This review concerns Pyruvate synthase subunit PorD and a 70-residue minibinder designed against it.

Target sequence: MAFNGGVVSEPGSTRRNKTGSWRTFKPILDKEKCNDCDNCIMFCPEGVINKEHDINYDFCKGCGICAEECPVEAIKMIRE
Starting binder sequence: SRHMLDAYVARVLRRYADRIRRSSKKDLFPIAMDLHARFDEIRQQFPEAHELILKHWPDFVRVAKAKQAQ

Here is the predicted structure of the unmutated complex.
Amino acid sequence: MAFNGGVVSEPGSTRRNKTGSWRTFKPILDKEKCNDCDNCIMFCPEGVINKEHDINYDFCKGCGICAEECPVEAIKMIRE
Amino acid sequence: SRHMLDAYVARVLRRYADRIRRSSKKDLFPIAMDLHARFDEIRQQFPEAHELILKHWPDFVRVAKAKQAQ
């Protein structure tokens, strides 16, 4: 809320998406789709996915490898 | 030096990729834990190693997934 309040009031900018420094992508893992193959755990270069398939967003860099390597497409990258 | 550390990181990743290719699915989680523990140690000693691990990571994934007989 307060984070976005200044953007609405600023004159001259109609496209909020142009400021890439405030955008990152983060993985969302759907445990209902997950088949427990553990590719995401193996291939996360930061090692932030535990055996329960919980993602530690404090250290995730948003690289997208986990989504790319998931064979059942249980992981989606979303803009945060 | 940076280029010596780069070659070291690449060699370690290649050894893990070969282990993964030769392993059954049931053995992959222990290999993942060993790999991440090894690179945690390397990053603690050489903080700049993280950048080099990321540089080589796509090739590591590709090689690790390739079938040995193919």

Every structure and binding outcome described here is a computational estimate derived from predicted interfaces; none has been measured.

The first variant, I20M/H50R, is made on the starting binder, and its predicted affinity increases. In the template, Ile20 on helix 1 sits against target Met42, and His50 on helix 3 hydrogen-bonds to target Glu46. In the shifted pose Met20 has no steady target contact, while Arg50 forms a salt bridge with Glu46 and also lies against Phe59. The likely benefit is the positive charge now facing an acidic residue, though the two substitutions are not separated. Both are carried forward.

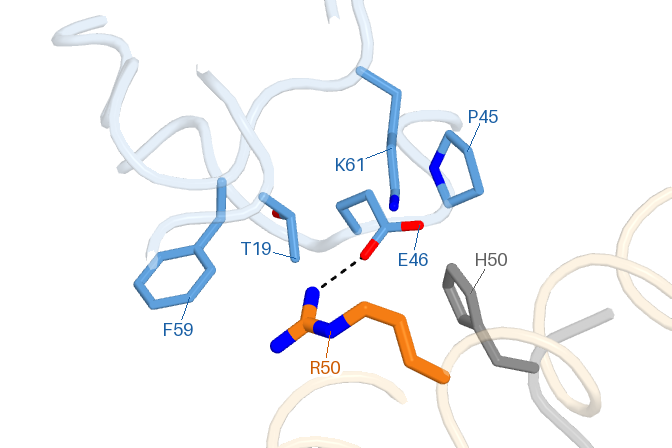
H50R, with the old side chain in gray, the new one in orange, and target residues including Glu46, Phe59 and Lys61 in blue. Here and below, any dashes link polar atoms that lie close in one sampled model; the description keeps to bonds found in a majority of the models.

On that template, the variant R43W/Q68N is expected to reduce affinity. Arg43 on helix 2 only grazes target Pro45 and Glu46, while Gln68 on helix 3 hydrogen-bonds to Asn39 and rests against Phe43. The variant's pose is too uncertain to show what Trp43 or Asn68 does. One plausible cost is the loss of a positive charge near Glu46. The template stays as it was.

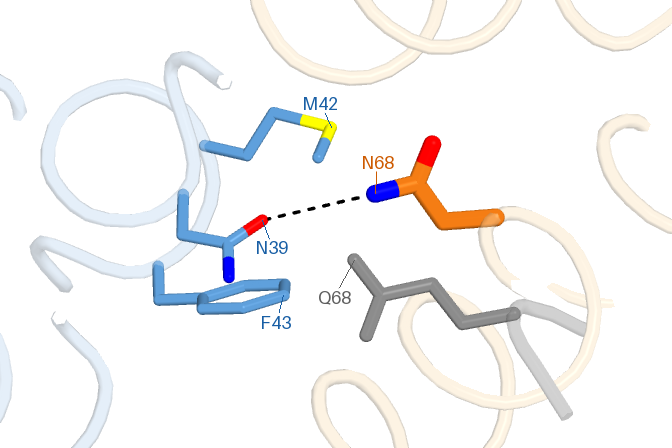
Q68N near target residues Asn39, Met42 and Phe43.

The variant A32L/L54V is predicted to be harmful. Ala32 on helix 2 touches target Met42, and Leu32 still does. Leu54 on helix 3 sits against Pro45, but the smaller Val54 makes only marginal contact with Pro45 and Glu46. Elsewhere, binder Leu28 loses Met42 and Ala64 loses Phe43. A plausible reading is that the changed side-chain sizes disturb the fit at one or both positions. Neither substitution is kept.

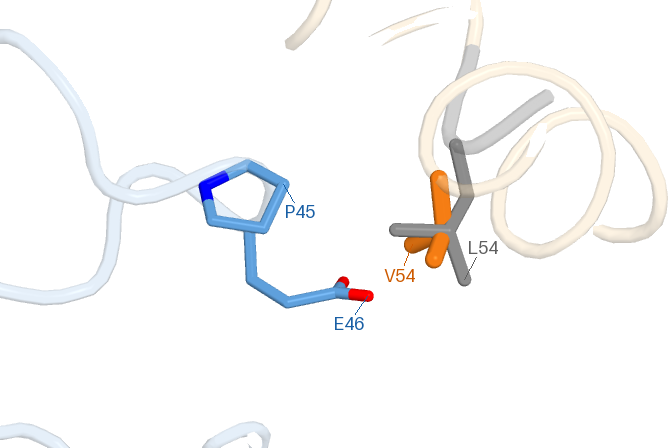
L54V beside target residues Pro45 and Glu46.

For the variant L28F/V61A, predicted affinity decreases. Leu28 on helix 2 covers target Met42, and Val61 on helix 3 covers Phe43. The model does not place the variant reliably, so its new contacts cannot be read. Phe is larger than Leu and Ala smaller than Val, so a poorer nonpolar fit at either site could be responsible. The template is unchanged.

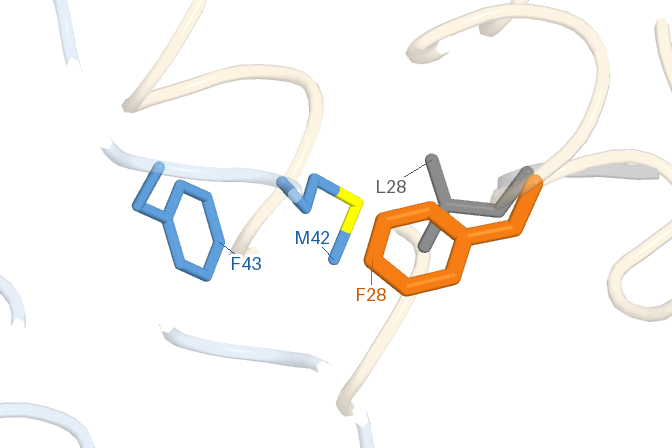
L28F near target Met42 and Phe43, with the variant laid onto the earlier design's pose.

The variant M33Y/R50K is also expected to reduce affinity. Met33 on helix 2 lies against target Ile41 and Met42; Arg50 holds its salt bridge with Glu46 and its contact with Phe59. Lys50 keeps the positive charge, but the pose is not dependable enough to say whether it keeps the contacts. The loss may come from the bulkier, more polar Tyr33, from Lys50, or from both. Met33 and Arg50 remain.

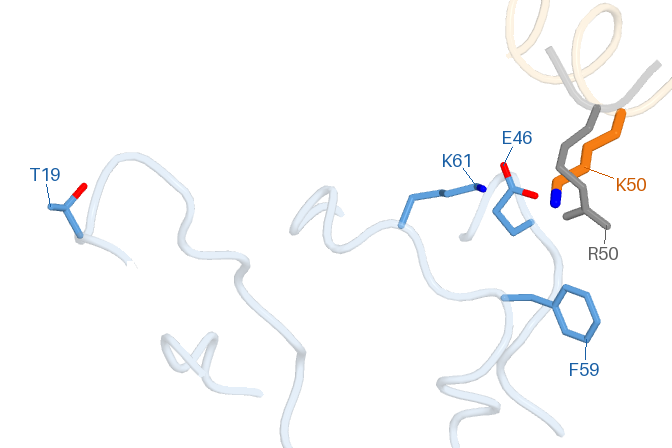
R50K near target residues Glu46, Phe59 and Lys61.

Next is F29M/Q68N, which is predicted to be harmful. Phe29 on helix 2 sits against target Asp38, Ile41 and Met42, and Met29 touches the same three residues. Asn68 keeps the hydrogen bond to Asn39 but loses the contact with Phe43. Binder Arg43 even gains a salt bridge with Glu46, although Arg50 now lies near the like-charged Lys61. The shorter Asn68 may cost some nonpolar contact, but the contribution of Met29 cannot be isolated. The variant is set aside.

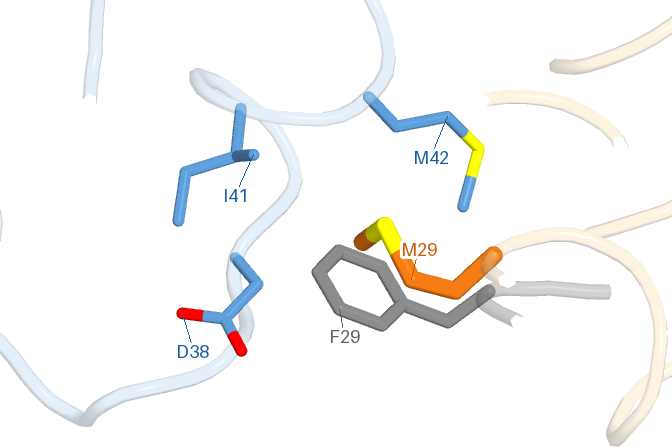
F29M against target residues Asp38, Ile41 and Met42.

The variant M33R/A64G shows a decrease in predicted affinity. Met33 contacts target Ile41 and Met42, whereas Arg33 has no steady partner. On helix 3, Ala64 touches Phe43, and Gly64 leaves only a trace of that contact. Arg50 also moves against Lys61, a residue of like charge. Both substitutions remove nonpolar contact, which probably contributes to the loss. The template still stands.

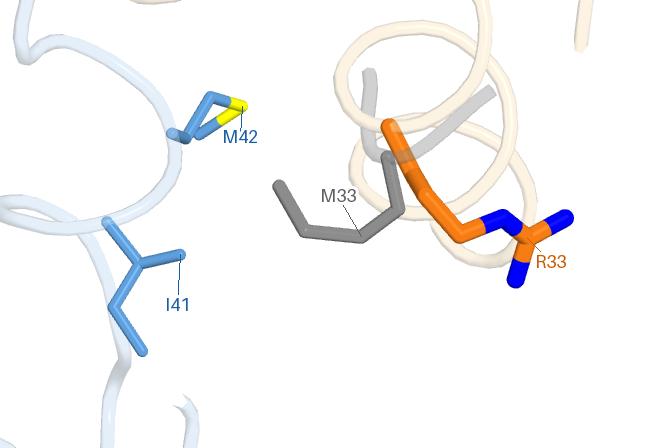
M33R near target residues Ile41 and Met42.

With L28V/R62A, affinity is again expected to fall. Leu28 covers target Met42, while Arg62 on helix 3 has no steady target contact. The variant lacks a trustworthy pose, so neither new side chain can be assessed directly. The smaller Val28 may cover Met42 less well; the part played by Ala62 is unresolved. Leu28 and Arg62 are retained.

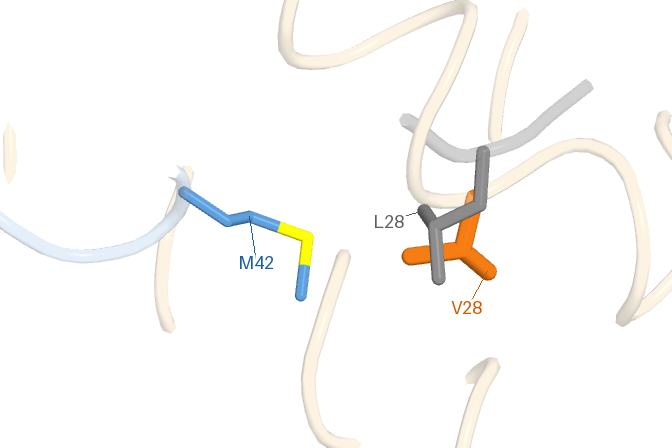
L28V beside target Met42.

The variant F29H/A32G is predicted to be strongly harmful. Both positions are on helix 2: Phe29 lies against target Asp38, Ile41 and Met42, and Ala32 against Met42. The model gives no reliable placement for His29 or Gly32. Replacing a large nonpolar ring with a more polar one, and removing a methyl group, both plausibly weaken this nonpolar contact. Neither change is carried forward.

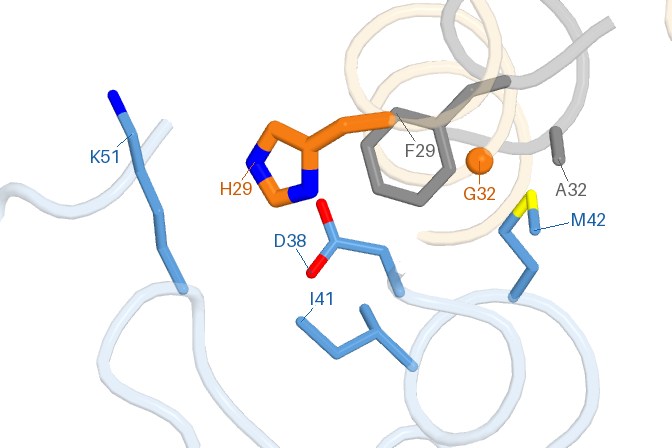
F29H/A32G near target residues Asp38, Ile41, Met42 and Lys51.

Two positions without steady target contacts change in M20I/F46S, and predicted affinity increases. Ile20, restored on helix 1, still finds no steady partner. Ser46, in a loop, comes only marginally near target Phe3, and the pose shifts. These contacts do not explain the gain; at most, they suggest that Phe46 was not needed for binding. Both substitutions enter the template.

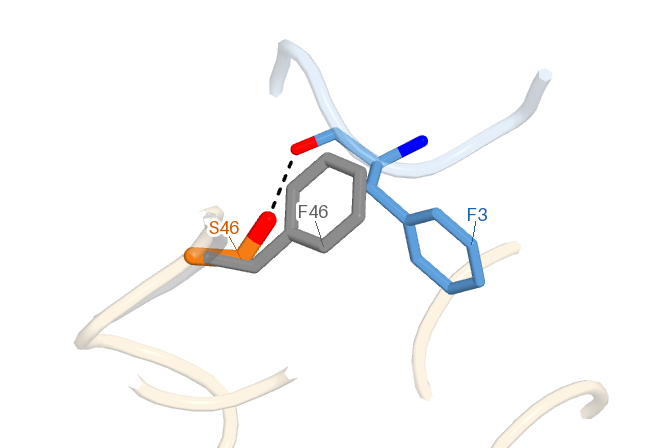
F46S near target Phe3, with the old binder laid onto the new pose.

The variant A32T/H36Y, made on this updated template, is expected to reduce affinity greatly. Ala32 touches target Met42. His36, also on helix 2, hydrogen-bonds to the backbone of Ile41 and Met42 and lies against Met42. No dependable pose shows what replaces these contacts. Thr32 and Tyr36 are both larger than the residues they replace, so crowding is a reasonable suspicion, but the damage cannot be assigned to either one.

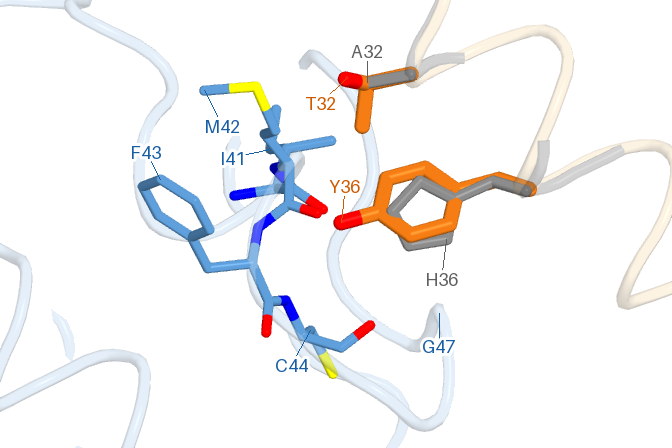
H36Y/A32T near target residues including Ile41, Met42 and Cys44, with the variant laid onto the earlier design's pose.

The variant D34E/R62A is predicted to be helpful. Asp34 on helix 2 and Arg62 on helix 3 have no steady target contacts, and neither do Glu34 and Ala62. The pose shifts, but the direct contacts of these residues give no reason for the gain. R62A also appears in the earlier harmful pairing with L28V, so its effect there may have been masked. Both substitutions now join the template.

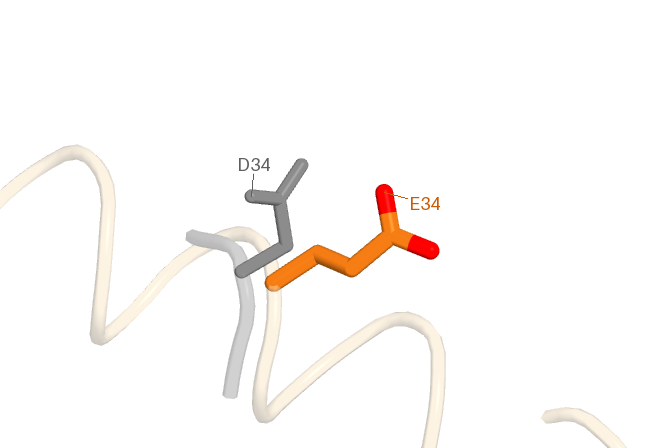
D34E, with no target residue close enough to be drawn.

The variant F29H/H36F causes a large decrease in predicted affinity. Phe29 lies against target Asp38 and Met42, while His36 hydrogen-bonds to the backbone of Ile41 and Met42. The modelled pose is again unreliable. Phe36 has no side-chain group able to make those hydrogen bonds, and His29 is less nonpolar than Phe29; either change could hurt. The template keeps Phe29 and His36.

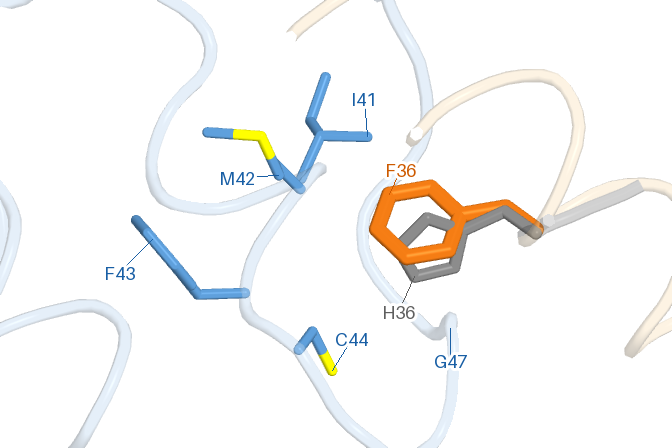
H36F near target residues including Ile41, Met42 and Cys44, with the variant laid onto the earlier design's pose.

Affinity is also expected to drop sharply with H36Y/V61N. The template has His36 bonded to the backbone of Ile41 and Met42, and Val61 resting against target Phe43. Without a dependable pose, the fate of these contacts is unknown. Asn61 places a polar group where a nonpolar one meets an aromatic ring, and Tyr36 is bulkier than His36, so both are plausible sources of harm. Neither is retained.

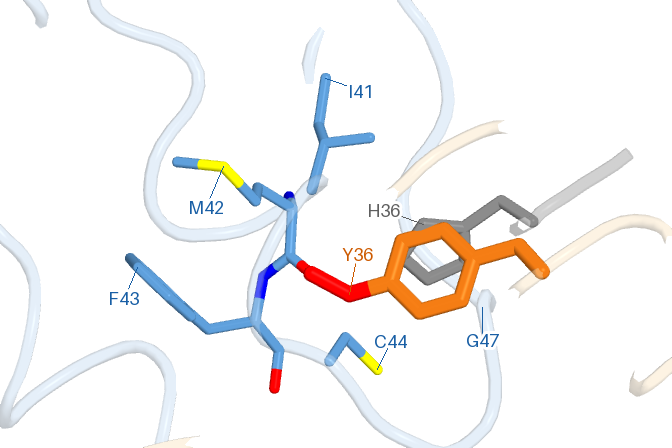
H36Y near target residues including Ile41, Met42, Cys44 and Gly47.

The variant H36Q/F39L is predicted to be helpful. Gln36 hydrogen-bonds to the backbone of Ile41, Met42 and Cys44, adding Cys44 to the pair that His36 reached. Residue 39, also on helix 2, has no steady target contact as either Phe or Leu. Phe29 gains Asn39 and Arg43 gains Glu46, while Gln68 loses Phe43. The extra backbone hydrogen bond likely helps, though F39L is not tested alone. Both substitutions are carried forward.

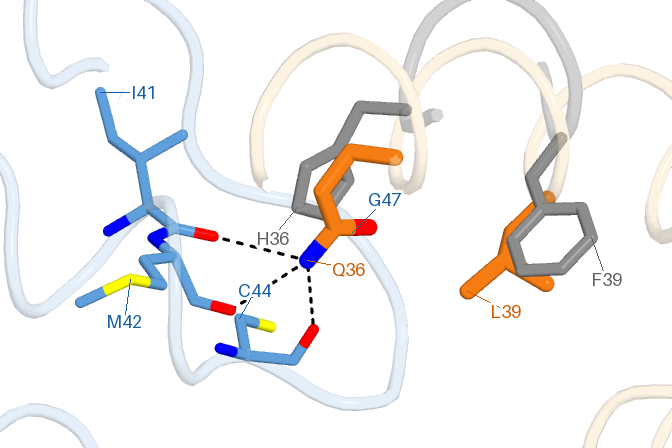
H36Q/F39L near target residues Ile41, Met42, Cys44 and Gly47.

On this template, R50N/L54R is expected to reduce affinity greatly. Asn50 keeps a hydrogen bond to Glu46 but loses the salt bridge and the contact with Phe59. Arg54 still touches Pro45 and forms its own salt bridge with Glu46, yet it lies close to the like-charged Lys61. Binder Arg43 also comes near target Arg16. Moving the positive charge from position 50 to position 54 may therefore introduce repulsion. The template is unchanged.

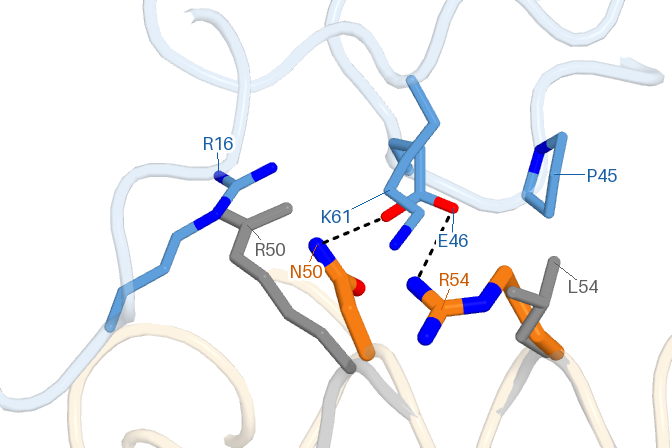
L54R/R50N near target residues Arg16, Pro45, Glu46 and Lys61, with the old binder laid onto the new pose.

The variant Q36M/R50M is predicted to be severely harmful. Met36 loses the hydrogen bonds to the backbone of Ile41, Met42 and Cys44, keeping only faint contact there. Met50 still touches Glu46 but loses the salt bridge, the backbone hydrogen bond and the contact with Phe59. Both substitutions replace a polar side chain with one that cannot restore these interactions, which fits the large loss. Gln36 and Arg50 stay.

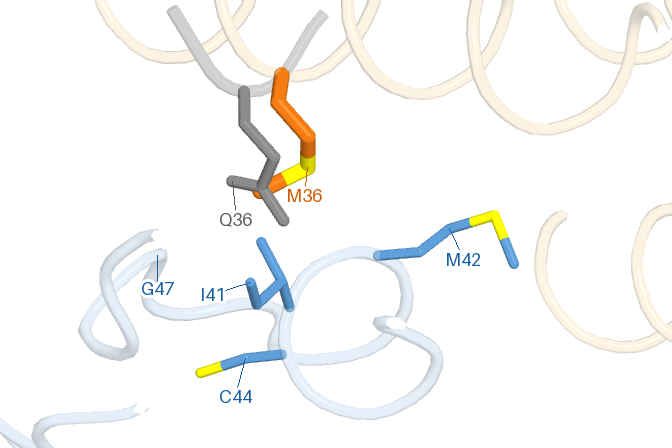
Q36M near target residues Ile41, Met42, Cys44 and Gly47.

The best design overall is therefore the H36Q/F39L variant. Relative to the starting binder it carries D34E, H36Q, F39L, F46S, H50R and R62A, and its predicted affinity is far higher.

Final binder sequence: SRHMLDAYVARVLRRYADRIRRSSKKDLFPIAMELQARLDEIRQQSPEARELILKHWPDFVAVAKAKQAQ

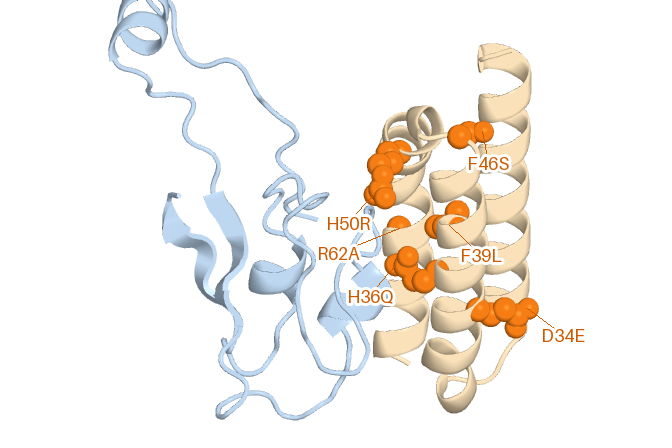
The whole final complex, with the target in pale blue, the binder in pale orange, and the side chains that differ from the start as orange spheres.

The predictions favor a binder that pairs nonpolar cover with a few well-placed polar groups. Around target Ile41 and Met42, they favor Leu28, Phe29, Ala32 and Met33; every replacement tried at these positions belongs to a losing variant, though always alongside another substitution. Position 36 wants a side chain that hydrogen-bonds to the exposed backbone of Ile41, Met42 and Cys44. Gln is the best found, while Tyr, Phe and Met all appear in strongly harmful pairs.

Near Glu46, Arg50 is favored for its salt bridge and its contact with Phe59. Lys, Asn and Met do not match it in the pairs tried, and positive charge placed toward Lys61 or Arg16 is a risk. Leu54 suits Pro45, and Val61 and Ala64 suit Phe43; smaller or polar replacements there accompany losses. Gln68, which reaches Asn39, is better left alone than shortened to Asn. Trp57 and Lys65 also contact the target in the final model, Lys65 through a salt bridge with Glu69, but neither is tested by substitution. Away from the interface, positions 34, 39, 46 and 62 tolerate change, for reasons the contacts do not reveal.